# Binding a hydrophobic patch with a polar rim on a DUF2116 protein

Nonpolar side chains bordered by charged groups pose two problems for a binder. It must fit the nonpolar surface closely enough to displace water, and it must offer partners to any polar groups it covers along the way. The DUF2116 family Zn-ribbon domain-containing protein from a Rikenellaceae bacterium presented such a site to an 80-residue helical minibinder.

Target sequence: MGICKECGKELRGRSDKKFCSDMCRNSFHNKKRKTELIRIAEVNRILLRNNRIFNKFISEDEVFIDINQAIDEGVDLTHFTSIQINPSGETCFVCYDIGFIIKSRNMIKITKMSNS

Starting binder: SFYRASREAMRRLRDRLAARLAPDEPVTLDQVLDAGEELKRENPEETVANNVYQLAAHAIFARNPDGMTLAEFIEELARQ

Folding the sequences together gives this model.
């Protein structure tokens, strides 16, 4: 590619050059880092909201709730921090210290996670 | 990993629905869940994939309560 990734000006010199100056290279990478940090913060906000809502429902180590009830409270089921397979082979979608398992079309089980 | 299995599962669901519906045709939550159940019966050992069908379906339809065409559903599915 014969143009600067940051400013769009024509590049001169070596064929492997990507930026016309150190200023453009630094600006490009700073913008990329900032965009990544904004994205990470938004995802974390959603995950914390999920976790907070689950904590409202959980009165014991685990609780069954209606999936539509969870969604109505504001849970975003498409966001989780990790996936674990429990000893019975079930997939658990983890939001920090609480996970959820899909049990049927209309039911999820939420459960406290522990580190062994 | 889950993301590779999830992407393949979403492709299978897309292909199953596209075989039955035109892109501008409405799709319902029940149609998506039924297609997912068919895929579950065909591949019962793929527990992660089988959960992905329900997870995606419920999440997408919760965000689009007025309904959507197949093309719109496929676009939403790709965002997962």
């Amino acid at each position: 590619m014969g143009i600067c990734k940051e400013c769009g000006k024509e590049l001169r010199g070596r064929s492997d050059k990507k930026f016309c100056s150190d200023m453009c290279r630094n600006s490009f990478h700073n913008k990329k880092r900032k965009t990544e940090l904004i994205r990470i913060a938004e995802v974390n906000r959603i995950l914390l909201r999920n976790n907070r809502i689950f904590n409202k429902f959980i009165s014991e180590d685990e609780v069954f709730i209606d999936i539509n009830q969870a969604i109505d409270e504001g849970v975003d089921l498409t966001h989780f921090t990790s996936i674990q397979i429990n000893p019975s082979g079930e997939t658990c979608f983890v939001c920090y210290d609480i996970g959820f398992i899909i049990k049927s079309r209309n039911m999820i089980k939420i459960t406290k996670m522990s580190n062994s | 990993s889950f993301y590779r299995a999830s992407r393949e599962a979403m492709r299978r669901l897309r292909d199953r629905l596209a075989a039955r519906l035109a892109p501008d045709e409405p799709v319902t939550l029940d149609q998506v869940l039924d297609a997912g159940e068919e895929l579950k019966r065909e591949n019962p050992e793929e527990t992660v994939a089988n959960n992905v069908y329900q997870l995606a379906a419920h999440a997408i339809f919760a965000r689009n309560p007025d309904g959507m065409t197949l093309a719109e559903f496929i676009e939403e599915l790709a965002r997962q």

Nothing was measured at the bench: all structures and effects on binding were computed.

The target's strands contributed I83, T91, F93, F100 and I102 to the site, and a helix contributed I67, N68 and I71. Its loops added the nonpolar L77 and F80, the polar T78 and N106, and the charged D76 and R105. The starting binder laid its helix 3 across this surface, while D30, L33 and D34 of its helix 2 met target R105. Each design was made from, and compared with, the best one so far, here called the template.

## 1. Design F2Q+R63Q

The predicted grip of the F2Q+R63Q variant on the target neither tightened nor loosened. In the binder's N-terminal loop, F2 had rested against target F80 and I83, whereas glutamine only grazed F80 and several nearby residues. Position 63, in helix 3, made no lasting contact as either arginine or glutamine. The aromatic contact thus seemed to contribute little, and the starting binder remained the template.

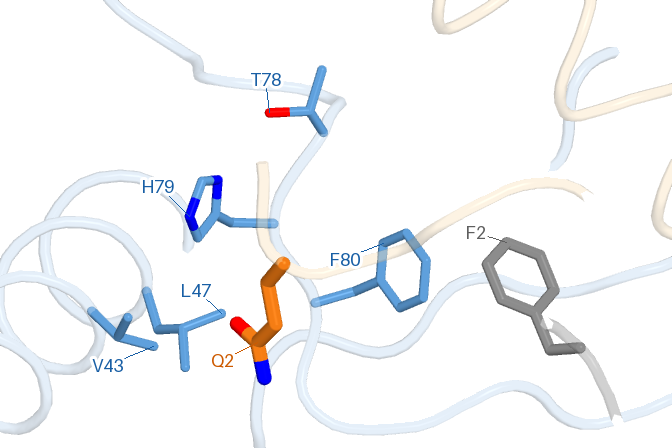
F2Q near target V43, L47, T78, H79 and F80, with the old binder laid onto the new pose, the old side chain gray, the new one orange and target residues blue. Each close-up shows one of several predicted models, with close polar atoms joined by dashes; a bond that most other predictions lack is treated as absent in the text.

## 2. Design D30Q+N51T

According to the structural model, D30Q+N51T decreased binding. Binder D30 had formed a salt bridge with target R105, and N51 in helix 3 had lain against target F93 and I102. The variant could not be placed reliably, so its contacts were unknown. Either the loss of a negative charge or the arrival of a β-branched residue in a helix might have been responsible. Neither substitution was kept.

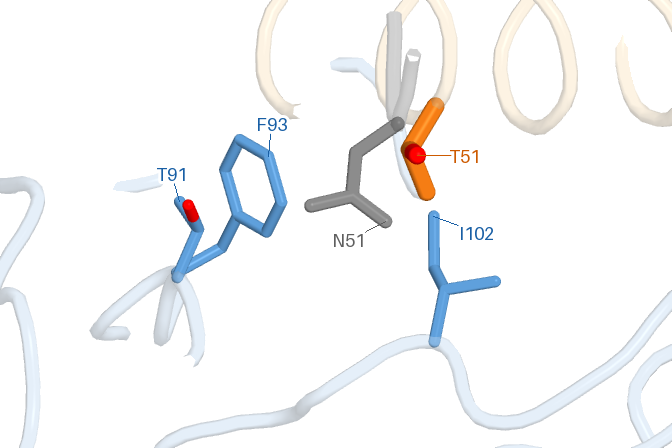
N51T beside target T91, F93 and I102, with the variant laid onto the earlier design's pose.

## 3. Design S1Q+H58R+A59M

Carrying S1Q+H58R+A59M, the binder was predicted to be far stronger than the template. In helix 3, A59 had scarcely reached target T78, but methionine lay against I71, D76, L77 and T78, suggesting that its flexible chain filled space left empty by alanine. Binder R58 preserved histidine's contact with target I67 and its hydrogen bond to the R105 backbone, and also reached L77, although it brought a positive charge close to that of R105. Position 1 stayed out of steady contact.

The binder shifted, separating its F2 from target F80 and its Q54 from target I102. The longer side chains at 58 and 59 were the likely source of the gain, in unknown shares. All three substitutions entered the template.

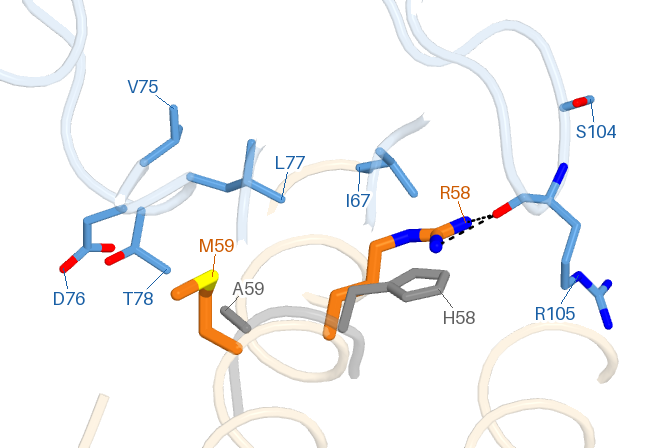
H58R+A59M among target I67, V75, D76, L77, T78, S104 and R105.

## 4. Design D34Y+R63H

For D34Y+R63H, the computed verdict was far worse. In the new template, binder R63 had formed a salt bridge with target D76, in addition to the one between binder D34 and target R105. Neutral tyrosine and largely uncharged histidine could replace neither charge, which plausibly explained the decline, although no dependable bound arrangement emerged for inspection. The template was unchanged.

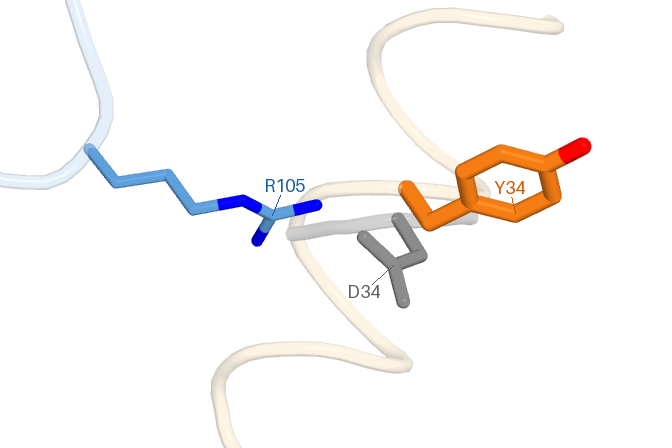
D34Y next to target R105.

## 5. Design V52L+L55V+R58H

The modelled grip loosened with V52L+L55V+R58H. In helix 3, L55 had sat among target L77, F93, F100 and I102. The shorter valine met only L77 and T78, leaving the strand residues behind. Histidine at binder position 58 gave up target L77, while position 52 touched F93 as before. Binder Q54 regained target I102, but poorer nonpolar packing at 55 and 58 probably outweighed this, and the design was set aside.

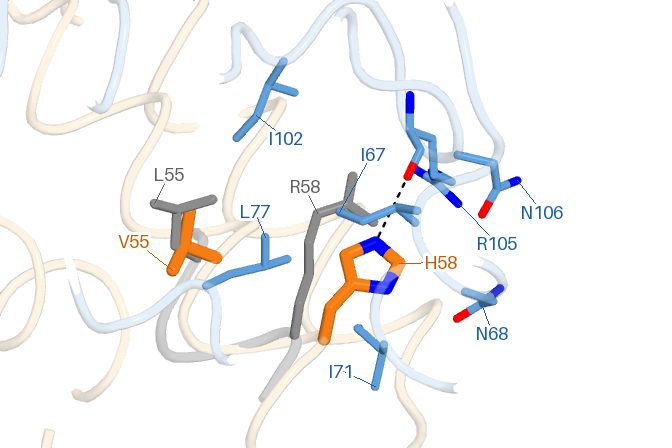
L55V+R58H with target I67, N68, I71, L77, I102, R105 and N106.

## 6. Design M10A+G36L

The structural model indicated that M10A+G36L increased binding. Neither position 10 in helix 1 nor position 36 in helix 2 touched the target steadily, before or after. Elsewhere, however, binder E37 gained a salt bridge with target R105, binder R58 settled against that same arginine, and binder Q54 returned to target I102.

The effect was presumably indirect. Leucine favors a helix more than glycine does, and the pair may have adjusted how the binder's helices packed together. Both substitutions were carried forward.

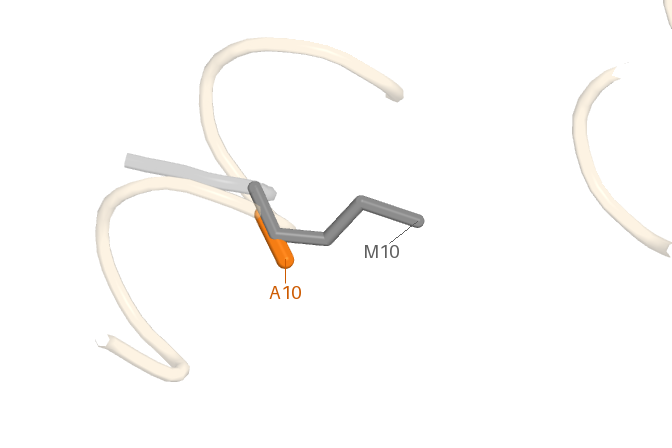
M10A in the binder, with no target residue near enough to be drawn.

## 7. Design Y3Q+R58K

With Y3Q+R58K, the binder was expected to be weaker than the template. Loop position 3 had no steady partner in either form. Lysine at 58 retained target I67 and the bond to the R105 backbone, and it hydrogen-bonded to N106, but it lost arginine's packing against L77 and R105. New contacts from binder V48 to target T91 and binder N51 to target I102 apparently did not compensate. Arginine's reach and flat guanidinium group may therefore have mattered beyond its charge. The template stood.

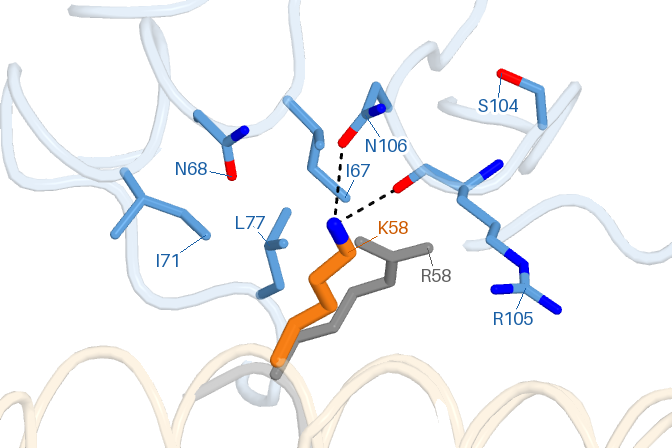
R58K surrounded by target I67, N68, I71, L77, S104, R105 and N106.

## 8. Design E37Q+R58M+M59S

The prediction for E37Q+R58M+M59S was far worse, and the variant's position on the target was left uncertain. Glutamine lacked the charge with which binder E37 had paired with target R105. Methionine at 58 had none of arginine's side-chain hydrogen-bond donors, and serine at 59 was probably too small to cover target I71, D76, L77 and T78. Any of these losses could have contributed, and none of the substitutions was retained.

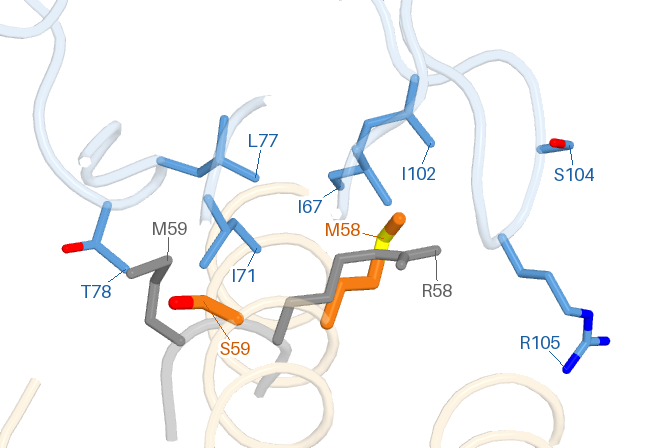
R58M+M59S with target I67, I71, L77, T78, I102, S104 and R105.

## 9. Design Q1H+M59Y

The computed grip of the Q1H+M59Y variant loosened sharply. Histidine at the binder's previously free N-terminus merely brushed target T81. Tyrosine at 59 still met target I71, D76 and T78, but no longer L77. That difference was modest for so large a decline, though a rigid ring may have been unable to follow a surface to which methionine could adapt. The template kept Q1 and M59.

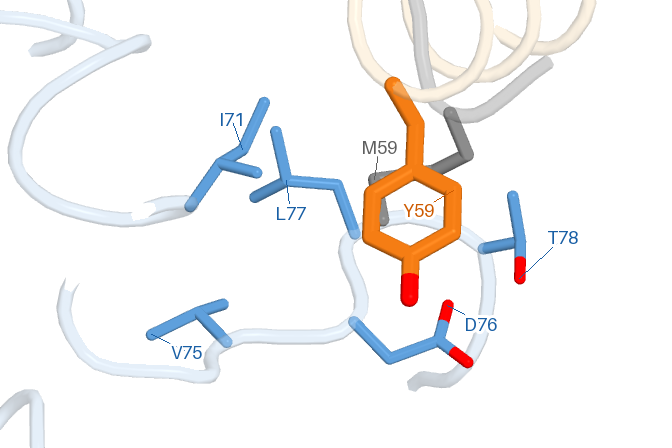
M59Y against target I71, V75, D76, L77 and T78.

## 10. Design Q54V+L55Y

In the structural model, Q54V+L55Y greatly decreased binding. Valine at 54 touched target I102, as glutamine had. Tyrosine at 55 kept most of leucine's partners, exchanging target F80, which L55 also reached in this template, for I67. Binder N51 gained target I102, but binder M59 came away from target L77 and T78. The larger ring may have wedged helix 3 out of its seat, with a further cost if its hydroxyl was buried. The design was discarded.

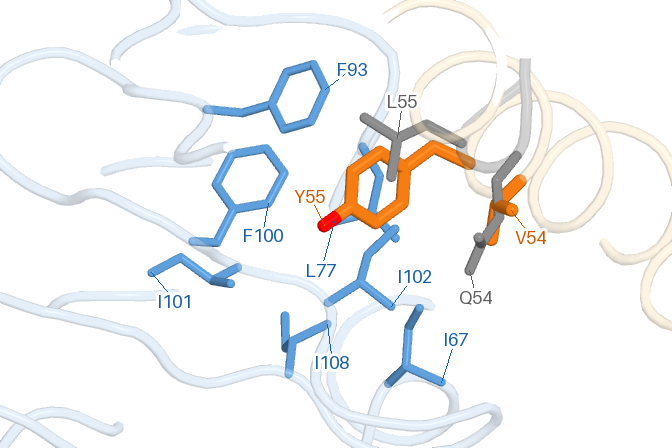
L55Y+Q54V near target I67, L77, F93, F100 and I102.

## 11. Design Y3P+L55W

Bearing Y3P+L55W, the binder was predicted to be far weaker than the template. Y3 had made no steady target contact, whereas L55 had been enclosed by target L77, F80, F93, F100 and I102. No trustworthy complex was obtained for the variant. Tryptophan was plausibly too bulky for this space, although an effect of proline on the binder's loop could not be excluded. The template remained as it was.

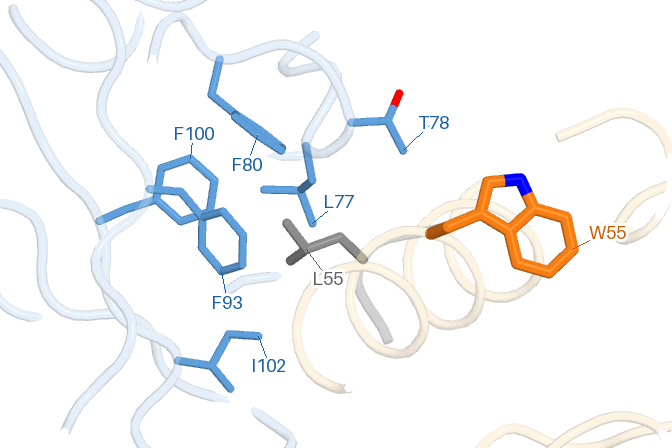
L55W among target L77, T78, F80, F93, F100 and I102, with the variant laid onto the earlier design's pose.

## 12. Design V52R+E76R

For V52R+E76R, the computed call was better. In helix 3, V52 had touched only target F93, while arginine extended across F80, I83 and F93. Its methylene chain can cover nonpolar groups, and its charged end can interact favorably with aromatic rings. Binder position 76, in helix 4, had no steady target contact before or after.

Binder V48 and N51 also gained target T91 and I102, respectively, and binder R58 traded packing against target R105 for a hydrogen bond to N68. Neither substitution was tested alone, and both joined the template.

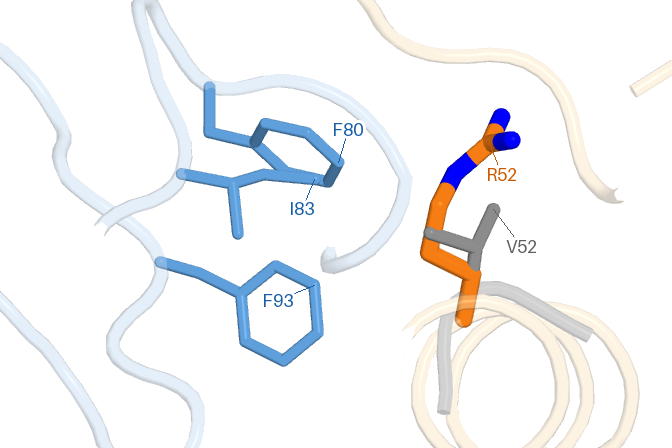
V52R beside target F80, I83 and F93.

## 13. Design D30W+N51L

The predicted grip became much looser with D30W+N51L. Tryptophan at 30 lay against target R105 in place of a salt bridge, and binder L33 and E37 lost their hold on that arginine. Leucine at 51 kept target F93 but gave up asparagine's hydrogen bond to T91 and its contact with I102. Binder V48 also left T91. Added hydrophobic bulk appeared to be a poor replacement for matched polar interactions, and the pair was not adopted.

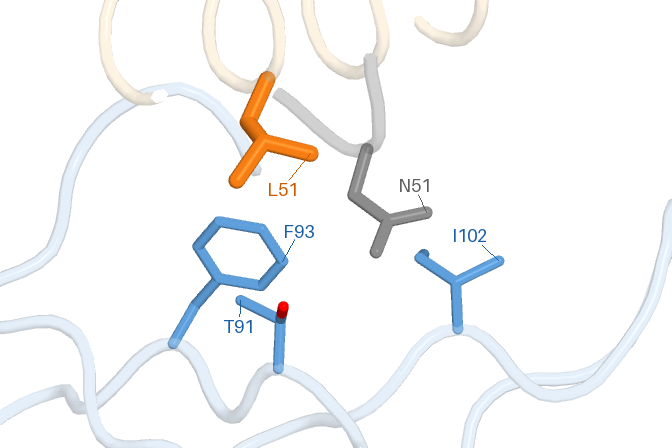
N51L next to target T91, F93 and I102.

## 14. Design Y3M+R52T

According to the model, Y3M+R52T left binding essentially unaffected. Binder position 3 again had no steady contact, and threonine at 52 only skimmed target I83 and F93, where arginine had covered both along with F80. This cast doubt on arginine's packing as the reason for the gain in design 12, which the contacts did not fully explain. The template kept Y3 and R52.

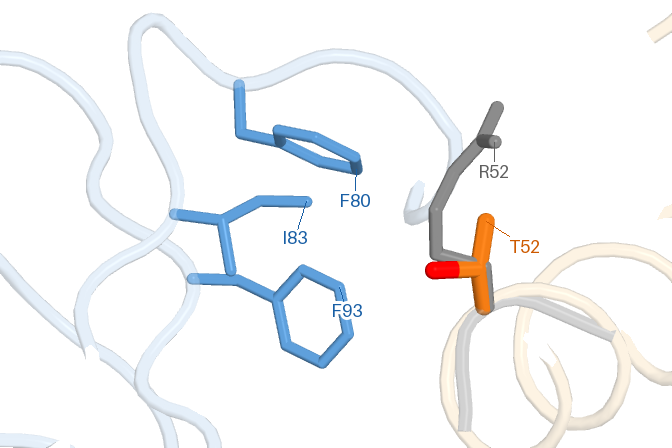
R52T with target F80, I83 and F93.

## 15. Design F2W+N51D

Carrying F2W+N51D, the binder was expected to be about as strong as the template. Neither aromatic residue at position 2 engaged the target steadily. Aspartate at 51 preserved the hydrogen bond to target T91 and the contacts with F93 and I102, and also lay against T91. Binder R58 regained packing against target R105 but lost hydrogen bonds to N68 and N106. Unlike threonine or leucine, aspartate shares both asparagine's shape and its polarity, which may explain the tolerance. The template was not replaced.

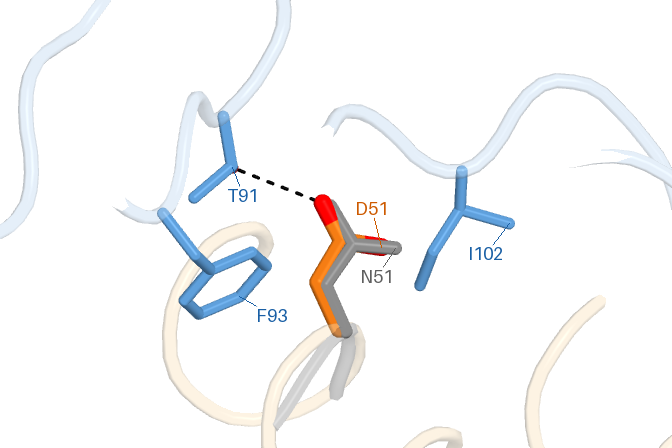
N51D alongside target T91, F93 and I102.

## 16. Design F2P+R63Y

The modelled verdict on F2P+R63Y was worse. Binder position 2 remained without a steady partner, while tyrosine at 63 hardly reached target D76, with which arginine had formed a salt bridge. Loss of that pair was the likelier cause. This reading also fitted design 1, where R63 had not yet engaged D76 and was replaced without apparent cost. Neither substitution was kept.

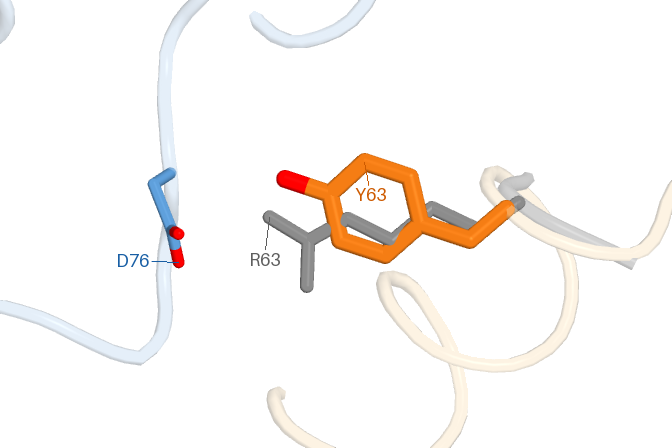
R63Y near target D76.

## What the predictions favored

The best binder overall was design 12, which carried S1Q+M10A+G36L+V52R+H58R+A59M+E76R. It was predicted to bind far better than the starting binder, and its interface was modelled with confidence.

Final binder: QFYRASREAARRLRDRLAARLAPDEPVTLDQVLDALEELKRENPEETVANNRYQLAARMIFARNPDGMTLAEFIERLARQ

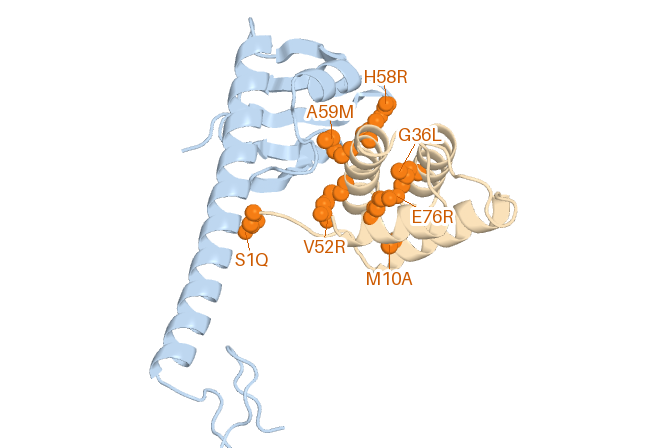
The whole final complex, with the target pale blue, the binder pale orange and the side chains that differ from the start as orange spheres.

Because substitutions came in groups, the preferences of single positions remained inferences. On the hydrophobic patch, the predictions favored fitted aliphatic side chains in binder helix 3: leucine at 55 against target L77, F93, F100 and I102, and methionine at 59 against target I71, D76, L77 and T78. Arginine suited position 58, where it combined packing against target I67 with hydrogen bonds to N68, N106 and the R105 backbone. Position 51 accepted asparagine or aspartate, each able to bond to target T91.

At the rim, the predictions favored complementary charges, with binder D30, D34 and E37 around target R105, supported by binder L33, and binder R63 opposite target D76. Binder positions 2 and 52 were comparatively tolerant, and the A10 and L36 pair seemed to help from outside the interface. The changes to avoid, on this computed evidence, were shrinking 55 or 59, placing an aromatic ring at either, replacing arginine at 58, and removing the charges that paired with the rim.